Interviewer: The target is the spore protease YyaC from Bacillales, with this sequence: MGQHDLWEMSVLGTERKRISGNELISFFQEIRKRHEGDTITFLCIGTDRSTGDALGPLVGSRLEEHGFVNVVGSLSHPCDADNLEQRLAAIPVGHIIVAIDASLGASASVGCYLVSAQPLFPAQSVGYALPAAGHYSVAAVVNVKGPKPYWTLQMTSLYKVMQMAEEITRAIVTAFK

The starting minibinder is: MTSLERLALRRFLMMISIVNSSEAIALAASSDGAEKDAIRADHQARRERVERNYKAKLKEIRQ

In silico complex, binder last:
């Protein structure tokens, strides 16, 4: 196995599945089913200063408009890299967190979603298999990964980002309301 | 371990992952060795704070 194969395994070694917008409803319905009776908080990561990074804040603002109260990150109050640690620490430890973010990816993945339904295990740190504890993520692939990621995110079509944000929003509303 | 203790552990691991990812991004954007050393020191301090907060949360849960 060559060095490039090891790098690809490291990058893709997260237990994430690529799904289309059509499959988002069932992903969120499974979360709701597994966590009936729990409080779920949507952690919508991004900034309103870049079109590509606005995906999370757009979803957050739309969820608030639909009456969701456990939302962190919106256009008026972004949850970005500068404050993510503090914003996450403020969520009650008993809440199940569903993280929503933009991503760059392979050309074939643009317009798709990378989702995770597995607990996060830094296996080298603790060596335990933990029972199902809440952490889920949706990464919307808004553009192709290349050598200039900040520039690429800034040049991403706002219309495309808004369409993907609406797909996520509608899936959450359908699954949870 | 209780259900709440497991969620606190999950939260701690999530926080550590965020700090580690932030460090990797900042290092990739830097070309200066002194700047890189400052980035590493800052992120180590953040990990230590995250650990202290986790230990405090465990004490609170176990009361």
């Amino acid at each position: 196995m060559g060095q490039h194969d090891l790098w690809e395994m490291s990058v893709l070694g997260t237990e994430r599945k690529r799904i289309s917008g059509n499959e988002l409803i069932s992903f969120f319905q499974e979360i709701r089913k597994r966590h009936e009776g729990d409080t779920i908080t949507f952690l919508c990561i991004g900034t309103d200063r870049s079109t590509g990074d606005a995906l999370g804040p757009l979803v957050g603002s739309r969820l608030e408009e639909h009456g969701f109260v456990n939302v962190v990150g919106s256009l008026s109050h972004p949850c970005d890299a500068d404050n993510l640690e503090q914003r996450l620490a403020a969520i009650p430890v008993g809440h199940i967190i569903v993280a929503i973010d933009a991503s760059l990816g392979a050309s074939a993945s643009v317009g798709c979603y990378l989702v995770s339904a597995q607990p996060l295990f830094p296996a080298q740190s603790v060596g335990y298999a933990l029972p199902a504890a809440g952490h889920y993520s949706v990464a919307a692939v808004v553009n192709v990964k290349g050598p200039k990621p900040y520039w690429t995110l800034q040049m991403t079509s706002l219309y495309k980002v808004m369409q993907m944000a609406e797909e996520i929003t509608r899936a959450i509303v359908t699954a949870f309301k | 371990m209780t259900s709440l203790e497991r969620l606190a552990l999950r939260r701690f691991l999530m926080m550590i992952s965020i700090v580690n990812s932030s460090e990797a991004i900042a290092l990739a954007a830097s070309s200066d060795g002194a700047e890189k050393d400052a980035i590493r020191a800052d992120h180590q301090a953040r990990r230590e704070r995250v650990e202290r907060n986790y230990k405090a949360k465990l004490k609170e849960i176990r009361q």

Designer: Every structure and binding effect here is computed, not measured.

Interviewer: What happens with I18W? In the binder's first helix, I18 rests against target L84.

Designer: The predicted effect is negative, so the starting design remains our reference. The mutant has no reliably modelled position on the target. Tryptophan may simply be too bulky for the space beside the target helix.

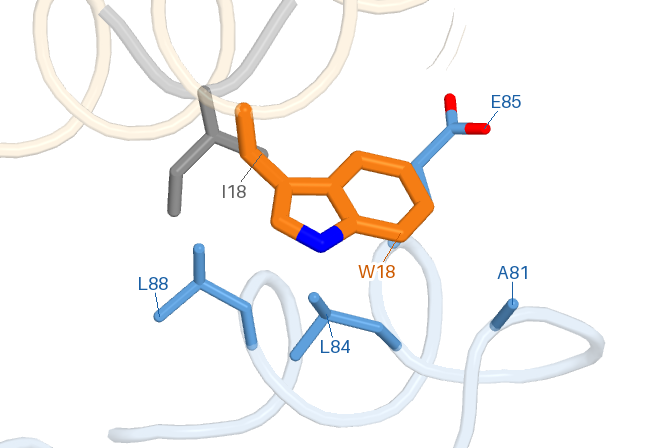
Binder swap I18W, with the old side chain gray, the new one orange, and target A81, L84, E85 and L88 blue. In every panel, a dashed line is a polar contact in that particular model; only those that persist from model to model count as bonds in the text.

Interviewer: Binder R11 hydrogen-bonds to the backbone of target L88, I91 and P92, and lies against L88, I91, V93 and I97. What about R11V?

Designer: It has a strongly negative predicted effect, and no dependable complex emerges. Arginine offers a long stem for packing and a tip that donates hydrogen bonds to backbone carbonyls. Valine is short and its side chain has no donor, so it probably gives up both roles.

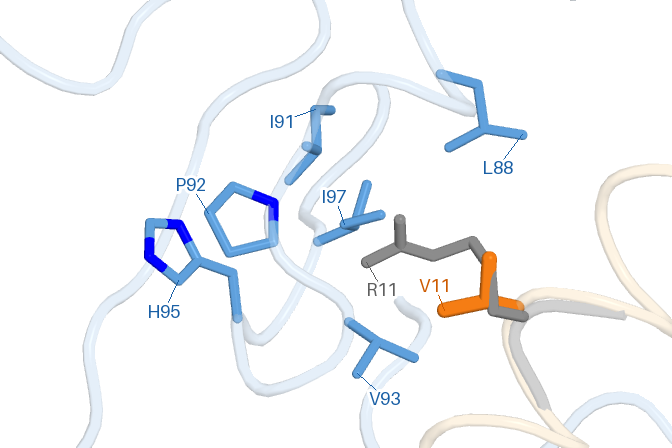
Binder swap R11V, overlaid on the reference pose, with target L88, I91, P92 and V93.

Interviewer: And S17I? Binder S17 has no consistent contact with the target.

Designer: Strongly negative in the prediction, with the binder's placement uncertain. There is no steady contact to lose here, so the contacts don't explain the result.

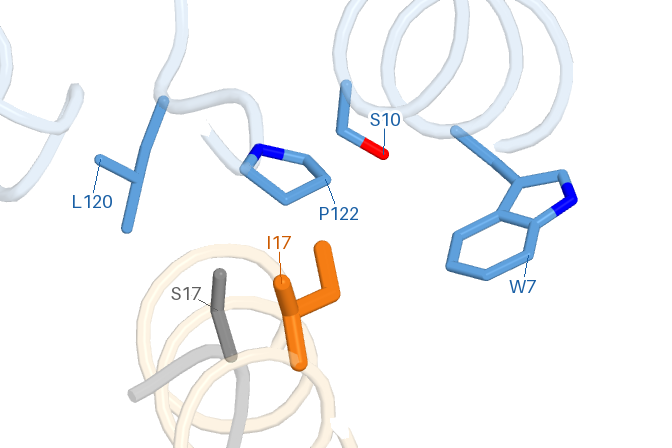
Binder swap S17I, with target W7, S10, L120 and P122.

Interviewer: Binder M15 sits against E85 and L88 on the target helix. How does M15L fare?

Designer: The predicted effect is positive, and this mutant becomes the reference. L15 keeps both contacts and adds target A89. The binder also shifts, bringing its R10 against target H135. Leucine is branched and less flexible than methionine, and may fit this helical surface more snugly.

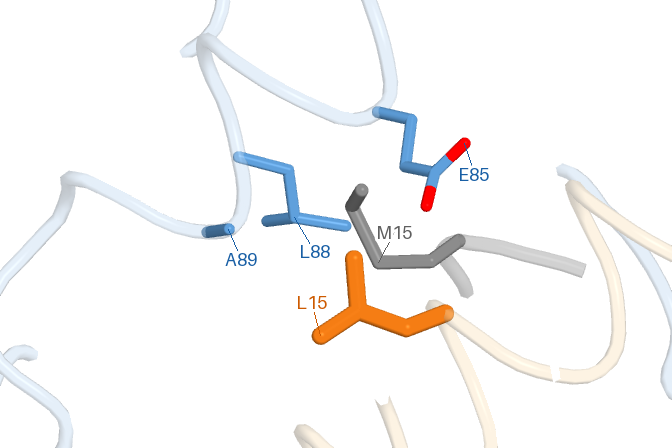
Binder swap M15L, with target E85, L88 and A89.

Interviewer: In that reference, binder L7 touches target G94 and I96. What does L7Y do?

Designer: It has a large negative predicted effect, and the modelled arrangement is unreliable. Leucine lies where a target loop runs into a strand. My inference is that a tyrosine ring with its polar hydroxyl fits poorly so close to the target's backbone.

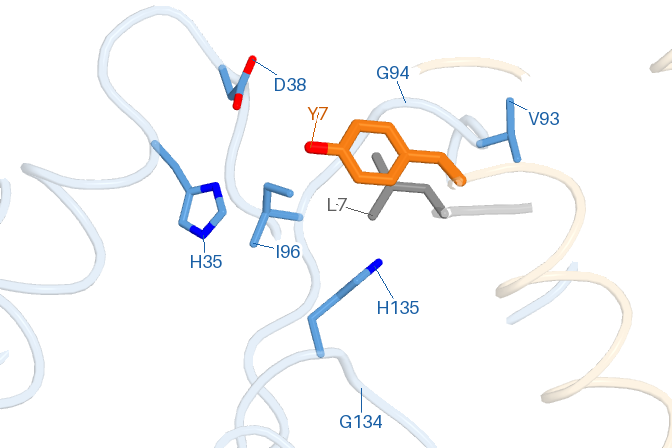
Binder swap L7Y, with target residues including V93, G94, I96 and H135.

Interviewer: Back at binder S17, which still has no regular partner, what about S17L?

Designer: The predicted effect is strongly negative, again without a convincing placement. Both isoleucine and leucine do poorly, which suggests that this position prefers something small or polar, though the contacts don't reveal why.

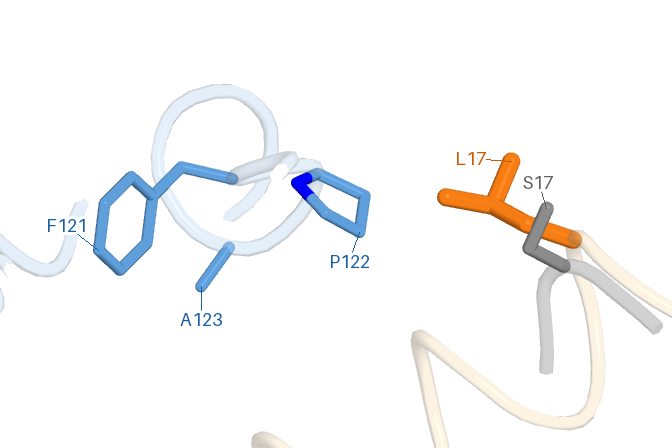
Binder swap S17L, with target F121, P122 and A123.

Interviewer: Binder A8 only grazes target V93. How does A8S compare?

Designer: The prediction is strongly negative, and it leaves the binding geometry unresolved. Serine is more polar and less favorable in a helix than alanine, which might contribute. So faint a contact doesn't account for the size of the effect.

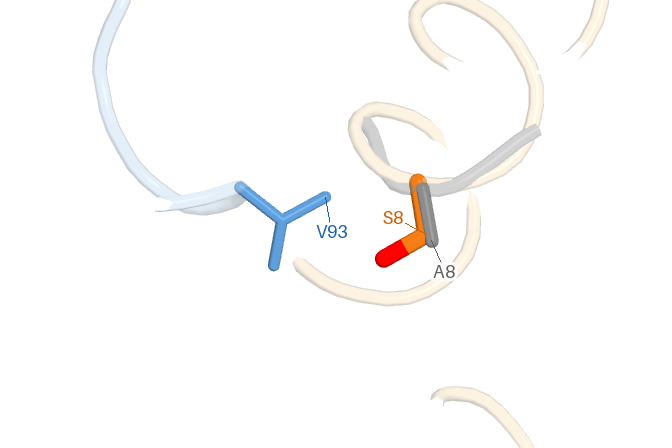
Binder swap A8S, overlaid on the reference pose, with target V93.

Interviewer: On the binder's second helix, R46 forms a salt bridge with target E85. What follows from R46E?

Designer: A large negative predicted effect, with no trustworthy structure for the complex. The swap reverses the charge facing E85, so it probably turns attraction into repulsion.

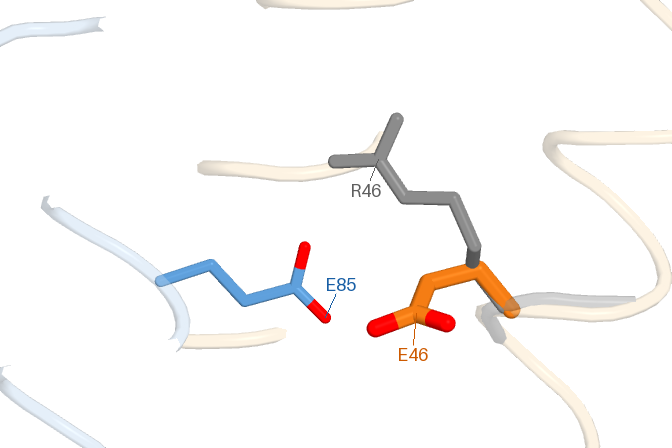
Binder swap R46E, overlaid on the reference pose, with target E85.

Interviewer: Near the start of the first helix, binder S3 makes no lasting target contact. What about S3K?

Designer: The predicted effect is strongly positive, making S3K/M15L the reference. K3 forms a salt bridge with D38 in a target loop. Lysine apparently has the reach and charge to engage an acidic group that serine leaves unused, adding an attachment point to the existing interface.

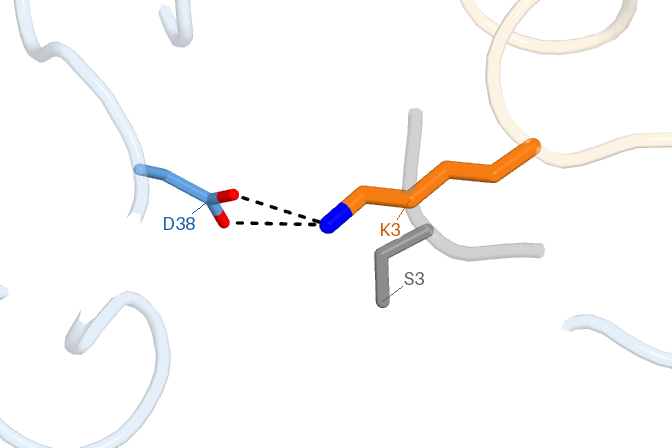
Binder swap S3K, with target D38.

Interviewer: Its neighbor, binder L4, brushes target V93 and G94. How does L4F do?

Designer: It comes out negative in the prediction. F4 settles against target G94, but the binder moves. Binder L7 loses its contact with target H135, binder R10 loses a hydrogen bond to the backbone of target G134, and binder M14 also leaves G134. Making room for the ring seems to cost contacts farther along the helix.

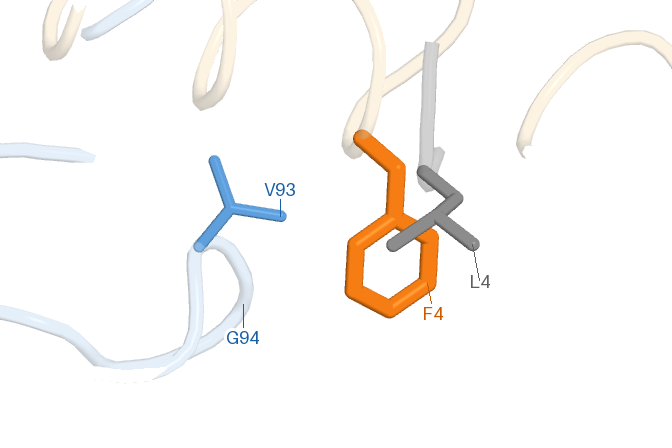
Binder swap L4F, with target V93 and G94.

Interviewer: Binder R11 still bonds to the backbone of target L88, I91 and P92, and packs against L88, I91 and V93. What does R11Q give?

Designer: A strongly negative predicted effect. Q11 keeps the hydrogen bonds to L88 and I91, but loses the one to P92 and the packing. The binder shifts, so its L7 gains target I96 while its R10 and M14 lose their contacts with target G134. Glutamine can donate hydrogen bonds, but it is shorter and neutral, and seems to reproduce only part of arginine's fit.

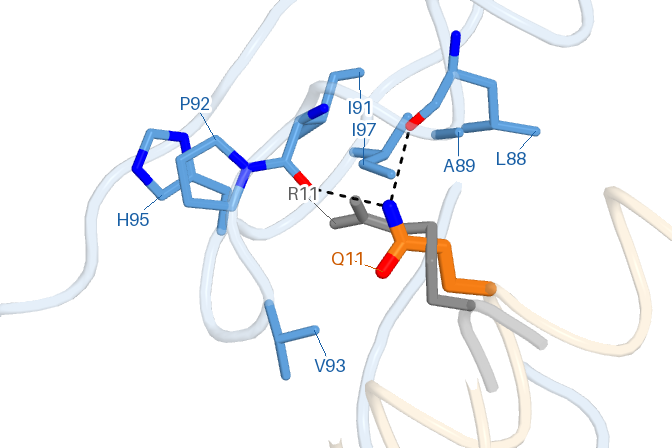
Binder swap R11Q, with target residues including L88, I91, P92 and V93.

Interviewer: And R11E, replacing that same arginine with its backbone bonds and packing?

Designer: Here too the predicted effect is large and negative, and the binder can't be placed with confidence. A charged glutamate side chain cannot donate hydrogen bonds to carbonyl oxygens. Taken with valine and glutamine, this suggests the site needs arginine's combination of length and a positive, hydrogen-donating tip.

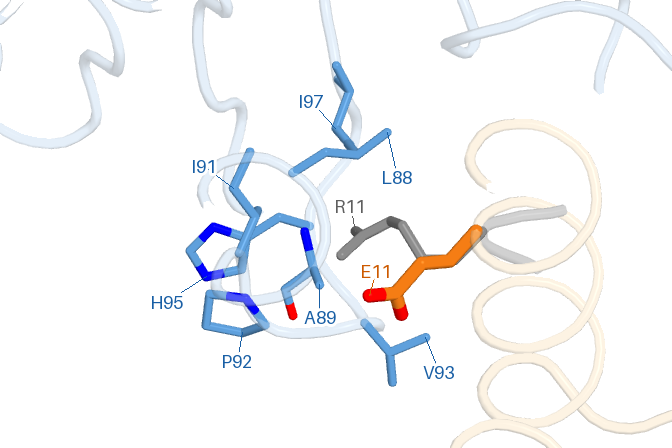
Binder swap R11E, overlaid on the reference pose, with target L88, I91, P92 and V93.

Interviewer: Binder L15 lies against target E85, L88 and A89. What is the outcome for L15F?

Designer: The predicted effect is strongly negative. F15 touches the same residues, but the binder repositions. Its M14 gains target I97, while its R10 loses the backbone bond to target G134. Those changes don't fully explain so large a drop. Since leucine beats both methionine and phenylalanine, shape probably matters here beyond being hydrophobic.

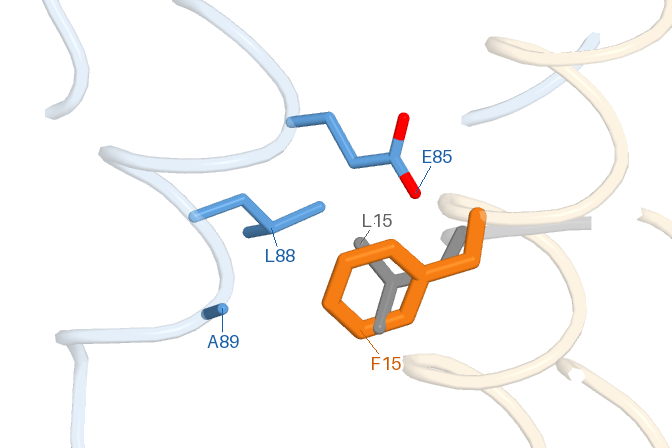
Binder swap L15F, with target E85, L88 and A89.

Interviewer: What about R46V, at the binder arginine that pairs with target E85?

Designer: That is strongly negative in the prediction, with no well-defined docking. Valine has neither the charge nor the reach for a salt bridge. Simply removing the attraction appears costly, even without adding a repelling charge.

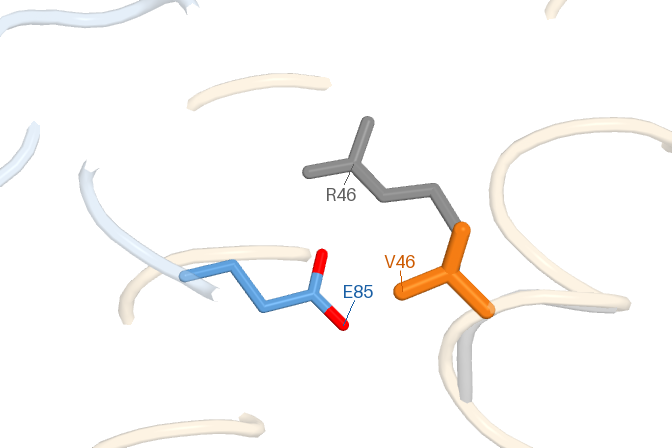
Binder swap R46V, overlaid on the reference pose, with target E85.

Interviewer: Binder R10 touches target Q118 and hydrogen-bonds to the backbone of target G134. How does R10E fare?

Designer: Its predicted effect is positive, and the reference becomes S3K/R10E/M15L. In place of the old contacts, E10 hydrogen-bonds to target H135 and rests against it, while binder R11 regains contact with target I97. A carboxylate can accept a hydrogen bond from histidine, and that pairing may suit this loop better than arginine's backbone bond does.

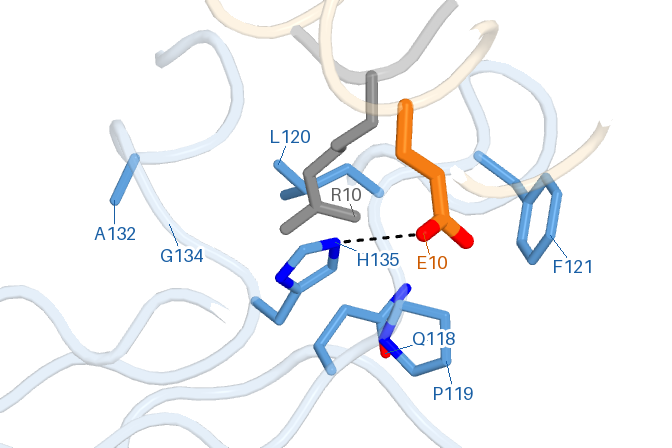
Binder swap R10E, with target residues including Q118, G134 and H135.

Interviewer: Binder R46 keeps its salt bridge to target E85 in this reference. What happens with R46Y?

Designer: The predicted effect is negative, so the swap isn't kept. Y46 lies against E85 without a charge pair. Binder R49 also loses its salt bridge to E85, and binder L4 loses contact with target V93. As with glutamate and valine, the likely problem is the missing positive charge, which packing alone doesn't seem to replace.

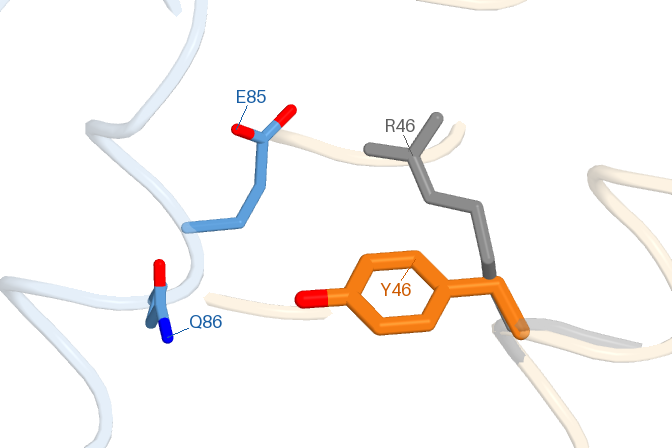
Binder swap R46Y, with the reference binder overlaid on the mutant's pose, beside target E85 and Q86.

Interviewer: Which design ranks best overall?

Designer: S3K/R10E/M15L, which has a confidently modelled interface and a strongly positive predicted effect relative to the start. Its sequence is: MTKLERLALERFLMLISIVNSSEAIALAASSDGAEKDAIRADHQARRERVERNYKAKLKEIRQ

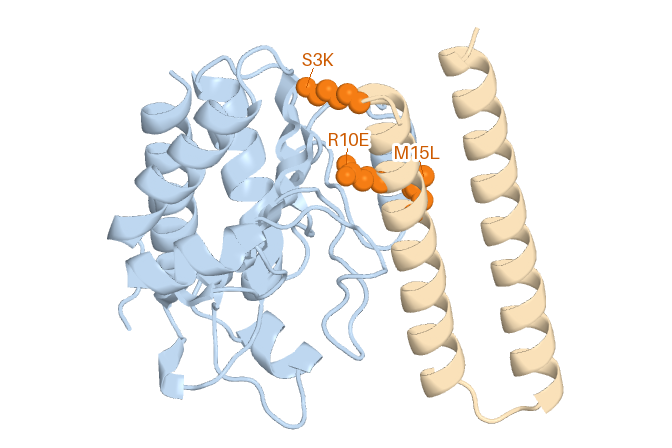
The whole S3K/R10E/M15L complex, with the target pale blue, the binder pale orange, and side chains that differ from the start as orange spheres.

Interviewer: So what does this target want from a binder?

Designer: The predictions favor arginine at binder position 11, bonding to the backbone of target L88, I91 and P92 where a helix gives way to a loop. They also favor long, positive side chains facing the target's acidic groups: binder K3 for target D38, and binder R46 for target E85. Binder R49 pairs with E85 too, though no swap tests it. At binder position 10, they prefer glutamate, hydrogen-bonded to target H135.

For packing, they favor medium-sized nonpolar side chains. Binder L15 and I18 lie along the target helix between L84 and A89, while binder L4 and L7 meet target V93 and G94. Binder M14 spans target L88 and the loop from A133 to H135, and binder K57 touches target V93, but neither is varied here.

The predictions argue against replacing binder R11 or R46, and against the aromatic swaps at binder positions 4, 7, 15 and 18. They also favor keeping binder A8 over serine and S17 over leucine or isoleucine, even though those positions make little or no contact with the target.